Client: How does a nanobody grip a surface crowded with acidic side chains, with only a few basic and nonpolar groups among them? Covering those charges means displacing the water around them. My target is a MoaD/ThiS family protein from a Dehalococcoidia bacterium.

Target sequence: MLNAACVDSEGLVEKNVKVKLPLLLRKFAGGQEVVEVAGYDITECLGNLTAQFPGLRRWLFTKQGEVATYVRLFINRRQASVDAELKDGDELLILIAVSGG

Starting nanobody: QVQLQESGGGLVQAGGSLRLSCAASGRTDIIKMMGWFRQAPGKEREFVAAVRLKTGRTYNADSVKGRFTISRDNAKNTVSLQMNSLKPEDTAVYYCAASRSRLPYEDFFAYWGQGTQVTVSS

Here is the predicted structure of the unmutated complex.
Amino acid sequence: MLNAACVDSEGLVEKNVKVKLPLLLRKFAGGQEVVEVAGYDITECLGNLTAQFPGLRRWLFTKQGEVATYVRLFINRRQASVDAELKDGDELLILIAVSGG
Amino acid sequence: QVQLQESGGGLVQAGGSLRLSCAASGRTDIIKMMGWFRQAPGKEREFVAAVRLKTGRTYNADSVKGRFTISRDNAKNTVSLQMNSLKPEDTAVYYCAASRSRLPYEDFFAYWGQGTQVTVSS
């Protein structure tokens, strides 16, 4: 579905970002710590990431397709919302908040 | 908790246009995306177009790109699908769908309308 079309209605351009994965998730991305992924905002970046590495999808998204509450997202070391726009060369850090829930 | 109602379907000649509309009611505050799927007889349901309600970001299937335009009216909780340059292969039941996700994966669309028939004659 995400690979069907990415229509840029206002000249919006996807950005290339480095996604740093937590240790627990690297096995789902071929052991990689850092993966380059494109997207207009964080949500599309996560979508493209999980399209490339399907095993990550169940860790990052709920069944309803919302980002799981234990996932923490940082752009250039500052916490960011899923709607945050990206810039070329941004670093997106994904952390899994493990708590005795 | 979310109800979707389509309208605007019908019979049209190839090359013609139709505009579909979908009104959402109920718990519309939880919906992040609305869109359209279609199913022709004997075929699997396929994605047509979707729009993120907050930002207006749109997604289109390659088969309809340049011909169909999805739009939203958040004040009326509606989305519309303008269908131009219609072809016989566009004949299908068109379903409005809604999702709590910002991503247009079909399995994230949890709310569905009853469908409206579009028939394109040659």

Consultant: The site spans helices and loops, so shape needs considering alongside charge. Every structure and outcome here is computed, and none is measured experimentally. Numbering runs sequentially along each chain, without an antibody scheme, and both proteins have an Arg57.

Client: Describe how the mutant with binder Arg57 to Pro, in CDR2, binds the target.

Consultant: It is predicted to bind more weakly than the starting design, which remains our baseline. Arginine lies against target Glu44 and forms a salt bridge with it, whereas the mutant has no reliable docking arrangement. Proline removes the charge and constrains the backbone, and either could matter.

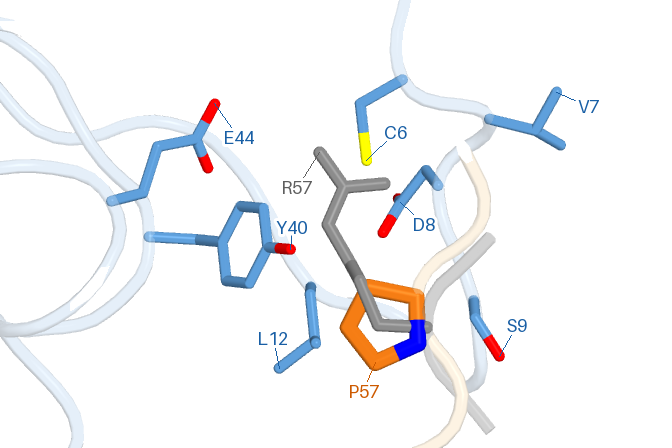
Binder Arg57 to Pro near target Tyr40 and Glu44, with the old side chain gray, the new one orange and target residues blue. Here and below, any dashes link polar atoms that lie close in one sampled model; the discussion ignores those that don't recur across predictions.

Client: Would Asp107 to Glu, in CDR3, make the binder better?

Consultant: Probably, yes, and this mutant becomes the baseline. Both acids form a salt bridge with target Arg57. Glutamate's extra methylene may let the charges meet more comfortably, though the contacts alone do not explain the gain.

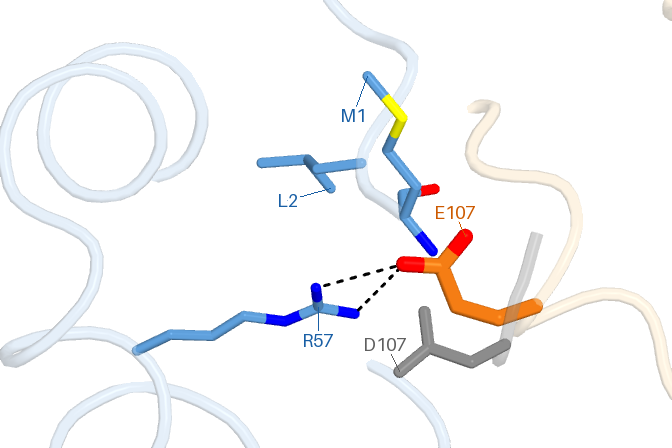
Binder Asp107 to Glu beside target Met1, Leu2 and Arg57.

Client: In which direction does Leu103 to Ile, in CDR3, push binding?

Consultant: Downward, in the predictions, so leucine stays. Either isomer rests against target Thr43, Gly47 and Phe61. Elsewhere, binder Tyr105 trades its contact with target Leu2 for hydrogen bonds to Thr50 and the Ala51 backbone, and binder Phe108 reaches target Phe61. None of that explains a decline, but branching next to the backbone may fit less well here.

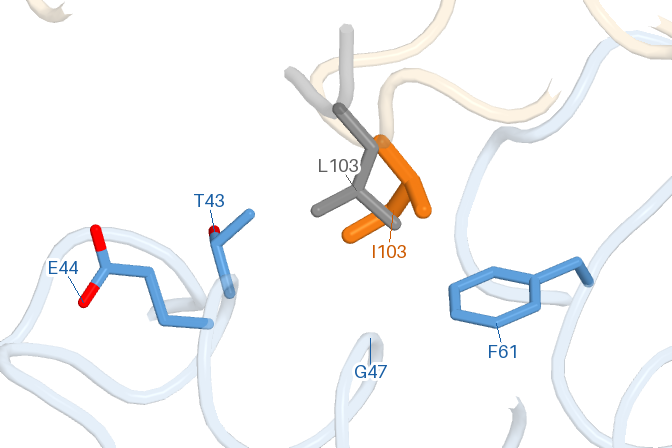
Binder Leu103 to Ile with target Thr43, Gly47 and Phe61.

Client: Does changing binder Arg57 to His cost us anything?

Consultant: Yes, some predicted binding is lost. In the current baseline, arginine touches target Leu12 and Tyr40, hydrogen-bonds to Ser9 and pairs with Glu44. Histidine keeps only Leu12 and Tyr40, and binder Tyr59 also loses its hydrogen bond to target Glu44. A shorter, mostly neutral side chain seems a poor partner for that acid.

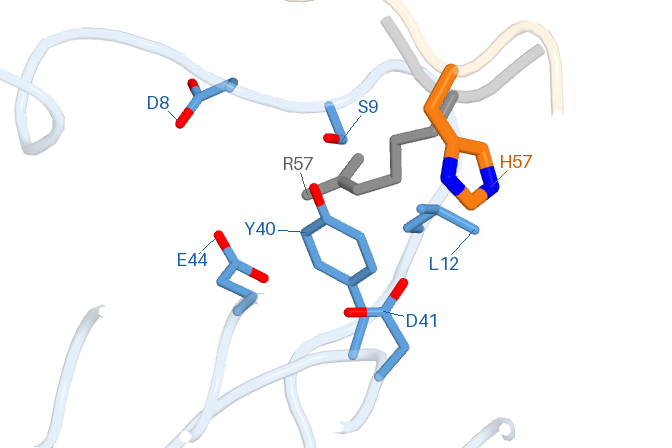
Binder Arg57 to His among target Ser9, Leu12, Tyr40 and Glu44.

Client: How does the binder fare with Arg57 to Lys plus Tyr105 to Ser, in CDR3?

Consultant: It is expected to bind far more weakly than the baseline. No dependable complex emerges to show what becomes of the arginine's network or the tyrosine's contact with target Leu2. Lysine keeps the charge but lacks arginine's broad hydrogen-bonding head, while serine gives up a ring. Either mutation could be responsible.

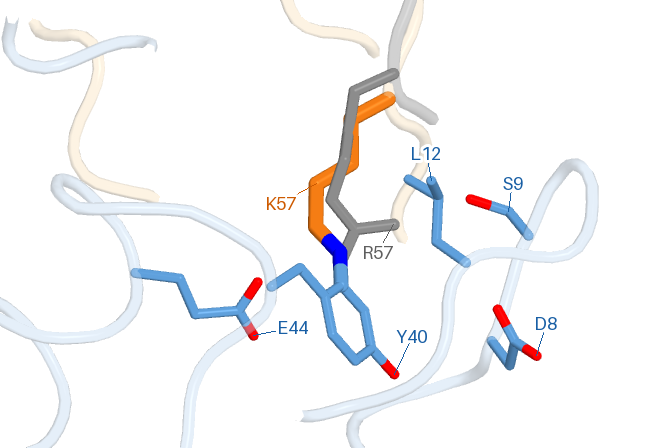
Binder Arg57 to Lys near target Ser9, Tyr40 and Glu44.

Client: Would Arg52 to Ile, in CDR2, improve the binder?

Consultant: Probably not; it looks far worse. Arginine bridges to target Asp41 and Asp83, and the mutant cannot be placed with confidence. A hydrocarbon would presumably leave those acids without a compensating charge.

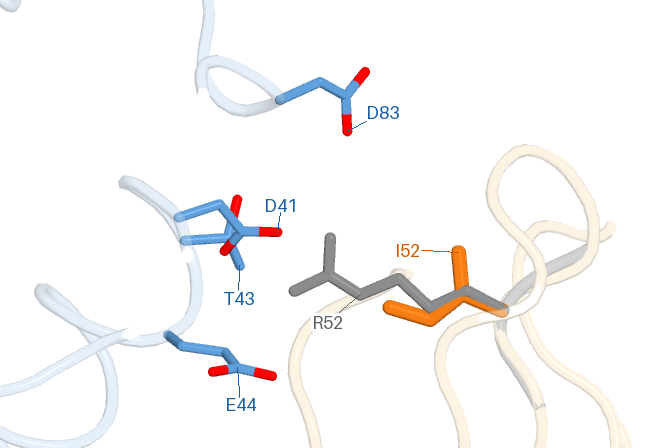
Binder Arg52 to Ile, laid onto the earlier design's pose, near target Asp41 and Asp83.

Client: Which way does Arg102 to Gln, in CDR3, move binding?

Consultant: Sharply downward, as modelled. Arginine lies along target Thr43, Val82 and Asp83, forming a salt bridge with the last, while glutamine only grazes them. Binder Arg100 also loses packing against target Glu66, although binder Glu107 gains some against target Arg57. The neutral, polar amide seems to supply neither close packing nor charge pairing.

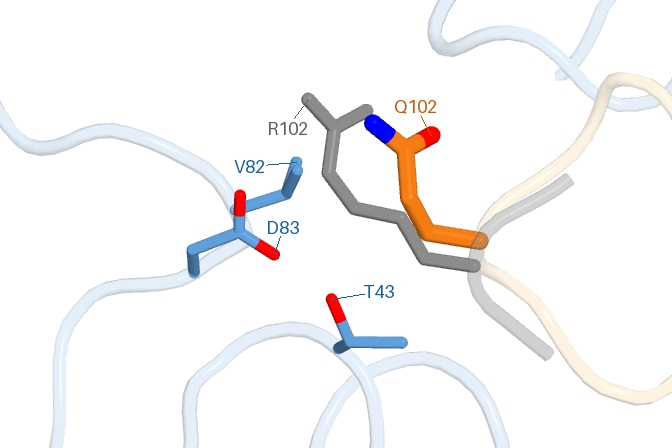
Binder Arg102 to Gln beside target Thr43, Val82 and Asp83.

Client: Is there a cost to changing binder Leu103 to Met?

Consultant: Yes, a large loss of predicted binding. Leucine sits against target Thr43, Gly47 and Phe61, but methionine yields no trustworthy arrangement. Together with the isoleucine result, this suggests that the patch needs a particular shape as well as hydrophobicity.

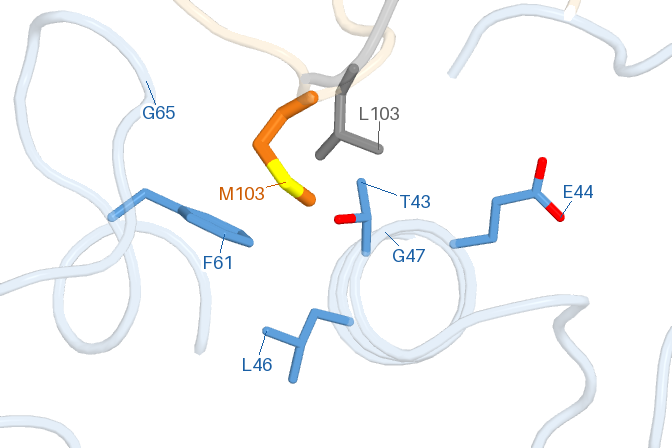
Binder Leu103 to Met with target Thr43, Gly47 and Phe61.

Client: Describe how Ser101 to Tyr, in CDR3, compares with the baseline.

Consultant: Its computed binding is much weaker. Serine nestles against target Gly65 and hydrogen-bonds to its backbone. The mutant's placement is uncertain, but such a close approach to the main chain probably leaves no room for a ring.

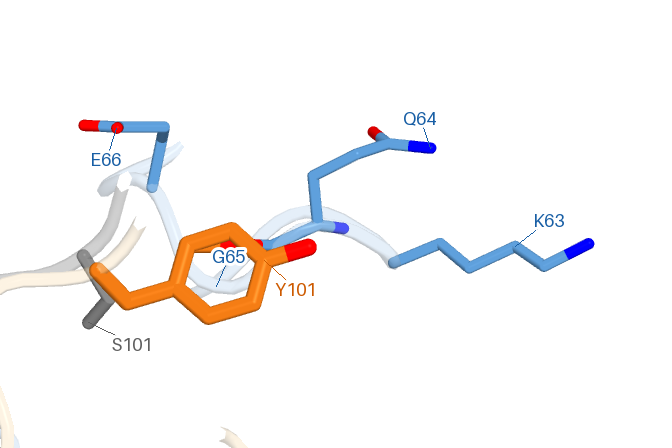
Binder Ser101 to Tyr beside target Gln64, Gly65 and Glu66.

Client: Would Thr58 to Lys, in CDR2, make a better binder?

Consultant: Probably, yes, so it joins Glu107 in the baseline. Threonine makes a backbone hydrogen bond to target Ser9, whereas lysine lies against target Glu10 and forms a salt bridge. Reaching another acid plausibly helps in this setting.

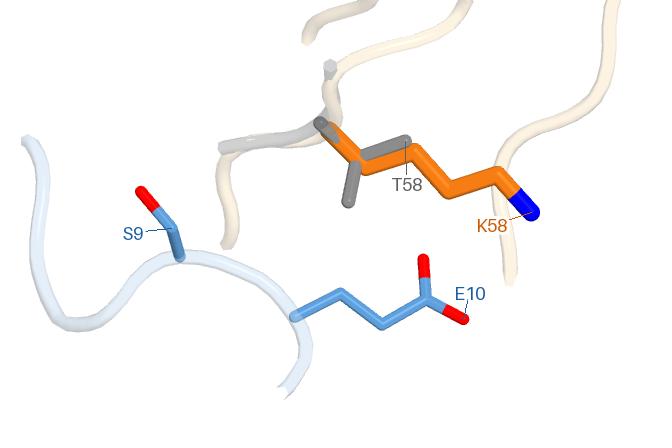
Binder Thr58 to Lys beside target Ser9 and Glu10.

Client: Where does binder Arg57 to Tyr take binding?

Consultant: Far downward, by prediction. Arginine contacts target Leu12 and Tyr40 while pairing with Glu44, and tyrosine gives no convincing complex. A ring can offer packing, but this position appears to need arginine's combination of reach, charge and hydrogen bonding.

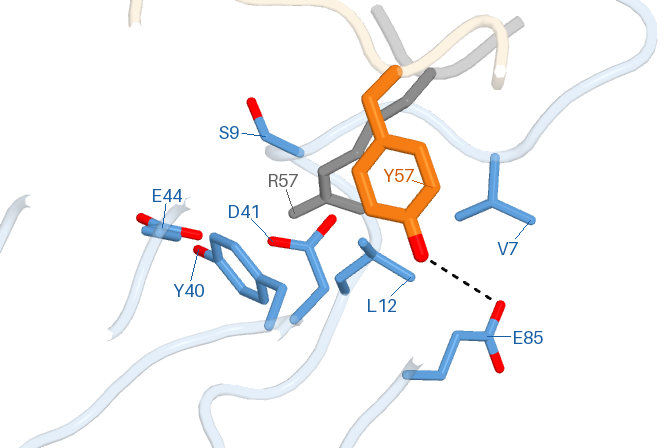
Binder Arg57 to Tyr among target Leu12, Tyr40, Asp41 and Glu44.

Client: Do Arg102 to Leu and Tyr105 to Trp together cost the binder anything?

Consultant: No, it gains predicted binding, and both enter the baseline. Leucine keeps only target Thr43 from arginine's contacts. Tryptophan replaces tyrosine's hydrogen bond to the target Gly47 backbone with packing against Gly47 and target Arg57. Binder Lys32, Phe47 and Tyr59 gain contacts with target Glu66, Val7 and Ser9, respectively, while binder Arg52 loses its bridge to target Asp83. Better nonpolar packing may outweigh the lost charge pairs, but neither mutation can take the credit alone.

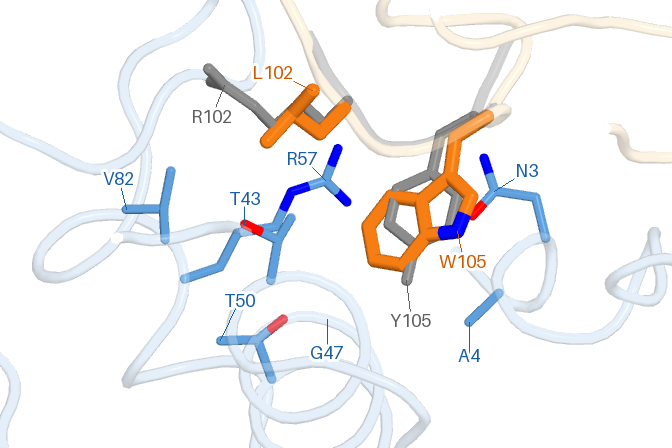
Binder Arg102 to Leu and Tyr105 to Trp with target Thr43, Gly47, Arg57 and Val82.

Client: How does the mutant with binder Trp105 to Arg bind?

Consultant: More weakly than the baseline, according to the predictions. The ring that covers target Gly47 and Arg57 gives way to a positive charge near that same arginine. Repulsion and lost packing are both likely, a reminder that an acidic site can be locally positive.

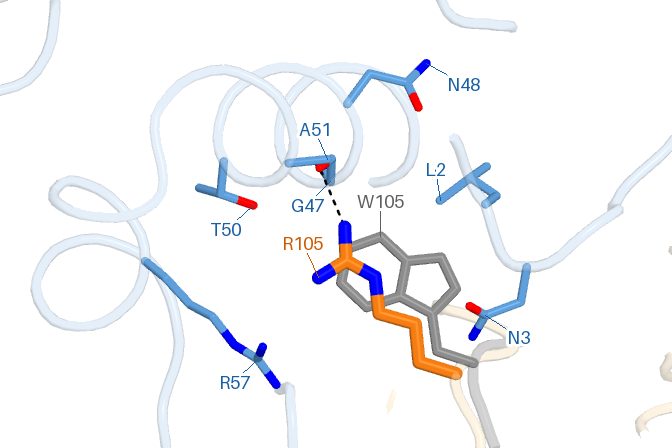
Binder Trp105 to Arg near target Gly47, Thr50 and Arg57.

Client: Would Arg52 to Leu help the binder?

Consultant: Probably not; it looks much worse. The salt bridge to target Asp41 disappears, and leucine finds no lasting contact. Binder Tyr59 and Leu103 lose target Glu44, and binder Lys32 loses target Glu66, although binder Trp105 picks up target Met1. As with isoleucine, nonpolar bulk seems unable to replace this charge.

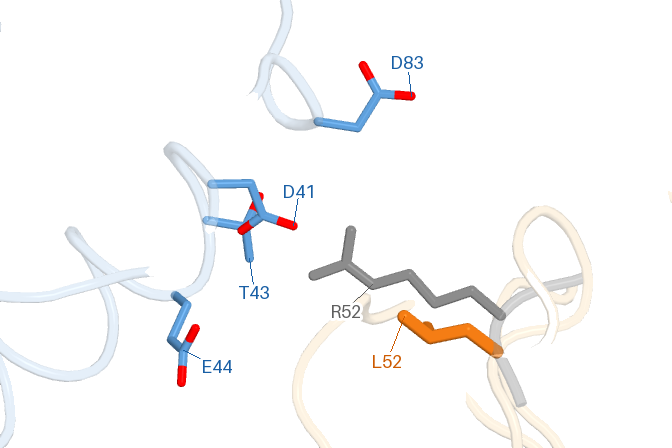
Binder Arg52 to Leu near target Asp41, Glu44 and Asp83.

Client: In which direction does Phe108 to Ile, in CDR3, push binding?

Consultant: Steeply downward, as computed. Phenylalanine spans target Arg57, Gln64 and Gly65. Isoleucine keeps the latter two but misses the arginine, while binder Trp105 gains contact with target Phe61. The flat ring's longer reach probably matters.

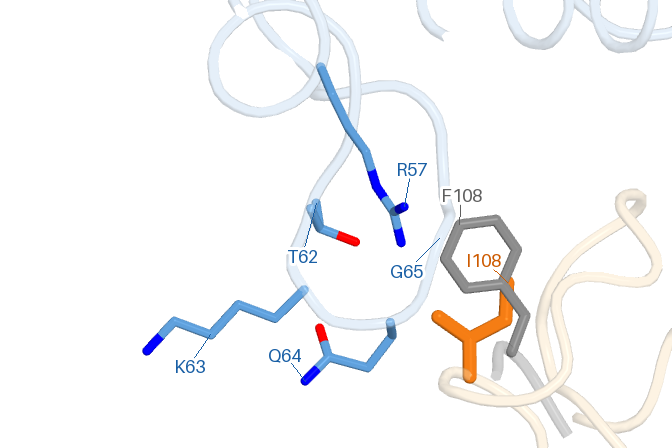
Binder Phe108 to Ile beside target Arg57, Gln64 and Gly65.

Client: Do we give up anything with Arg100 to Asn and Leu103 to Val, both in CDR3?

Consultant: Yes, a great deal of expected binding. Arginine touches target Gln64 and pairs with Glu66, while leucine covers target Thr43, Glu44, Gly47 and Phe61. The mutant has no credible docking arrangement. Both side chains get shorter and a charge vanishes, but their effects cannot be separated.

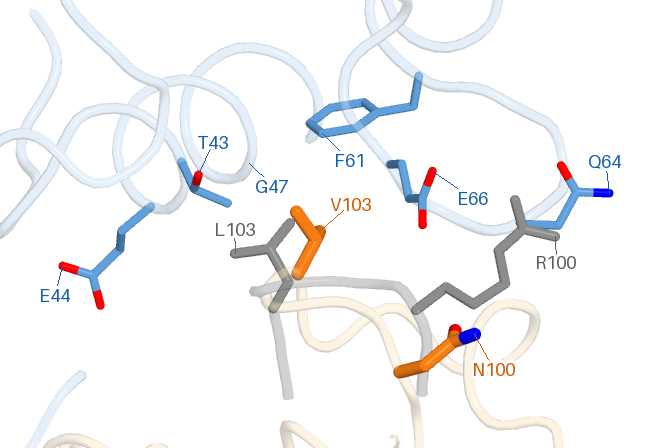
Binder Arg100 to Asn and Leu103 to Val with target Thr43, Phe61, Gln64 and Glu66.

Client: Describe the binder with Leu102 to Gln and Trp105 to Asp.

Consultant: Its modelled binding is far weaker than the baseline's. Glutamine only brushes target Thr43, where leucine sits snugly, and aspartate exchanges tryptophan's packing for a salt bridge with target Arg57. Binder Phe47, Tyr59 and Asn60 also lose contacts along target Val7 to Ser9. The new charge pair apparently cannot repay the combined losses.

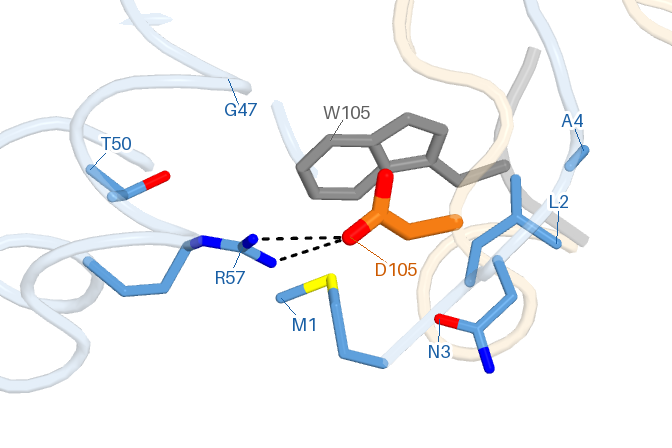
Binder Trp105 to Asp near target Gly47, Thr50 and Arg57.

Client: Would reverting Lys58 to Thr make the binder better?

Consultant: Probably not; it looks unchanged, so lysine stays. In this baseline, lysine rests against target Glu10 with a hydrogen bond between their backbones, but no salt bridge. Threonine just skims target Asp8, and binder Tyr59 loses target Ser9. Lysine's earlier advantage may depend on the surrounding sequence.

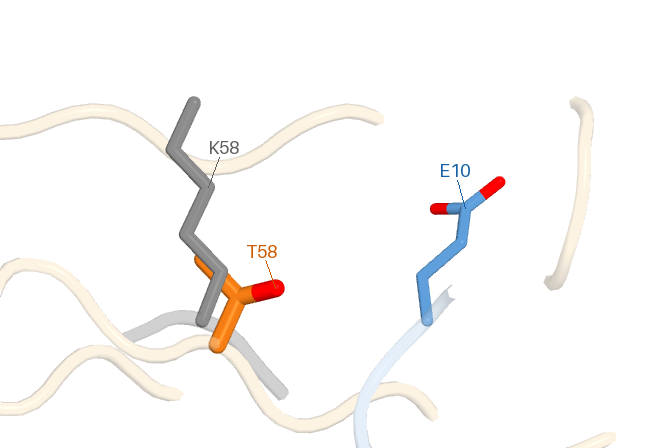
Binder Lys58 to Thr beside target Glu10.

Client: Which way does binder Trp105 to His shift binding?

Consultant: Downward, in the predictions. Histidine leaves target Gly47 and Arg57 for Met1 and Leu2, hydrogen-bonding to the Met1 backbone. Contacts at the chain's end seem a poor substitute for the larger ring's packing.

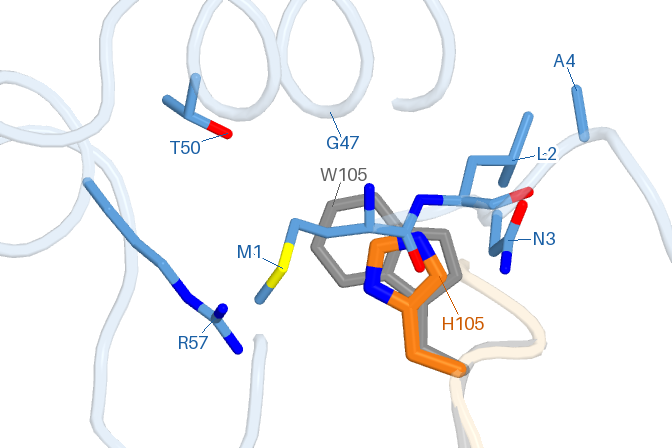
Binder Trp105 to His with target Met1, Leu2, Gly47 and Arg57.

Client: Which design comes out best overall?

Consultant: The one carrying Thr58 to Lys, Arg102 to Leu, Tyr105 to Trp and Asp107 to Glu. It is predicted to be far better than the start, with moderate confidence in its interface.

Its sequence: QVQLQESGGGLVQAGGSLRLSCAASGRTDIIKMMGWFRQAPGKEREFVAAVRLKTGRKYNADSVKGRFTISRDNAKNTVSLQMNSLKPEDTAVYYCAASRSLLPWEEFFAYWGQGTQVTVSS

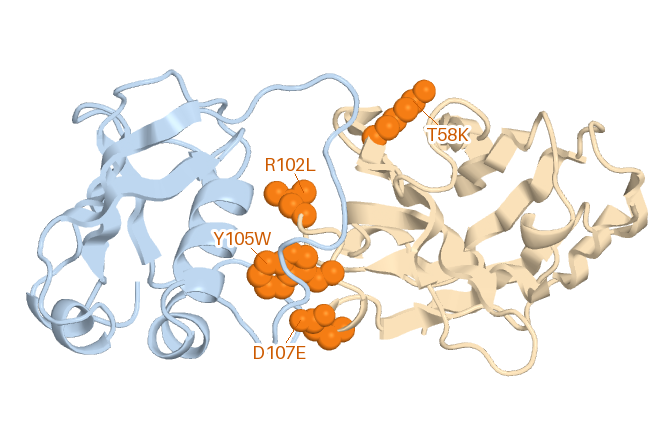
The whole final complex, with the target pale blue, the binder pale orange and side chains that differ from the start as orange spheres.

Client: So what does this target want from a binder?

Consultant: The predictions favor arginines at binder positions 52 and 57, facing target Asp41 and Glu44. Lysine at binder position 58 looks optional.

In CDR3 they favor close fit: small Ser101 against target Gly65, Leu103 over target Thr43, Gly47 and Phe61, and Leu102 together with Trp105. Target Arg57 is best surrounded by the binder's Trp105 and Phe108 rings and its Glu107 charge. Binder Arg100 pairs with target Glu66, though its own contribution is not isolated.

On the binder, they argue against replacing either CDR2 arginine, adding a ring at 101, putting glutamine at 102, or placing a positive charge or histidine at 105. Even conservative hydrophobic swaps fare poorly at 103 and 108, where shape appears to count as much as chemistry.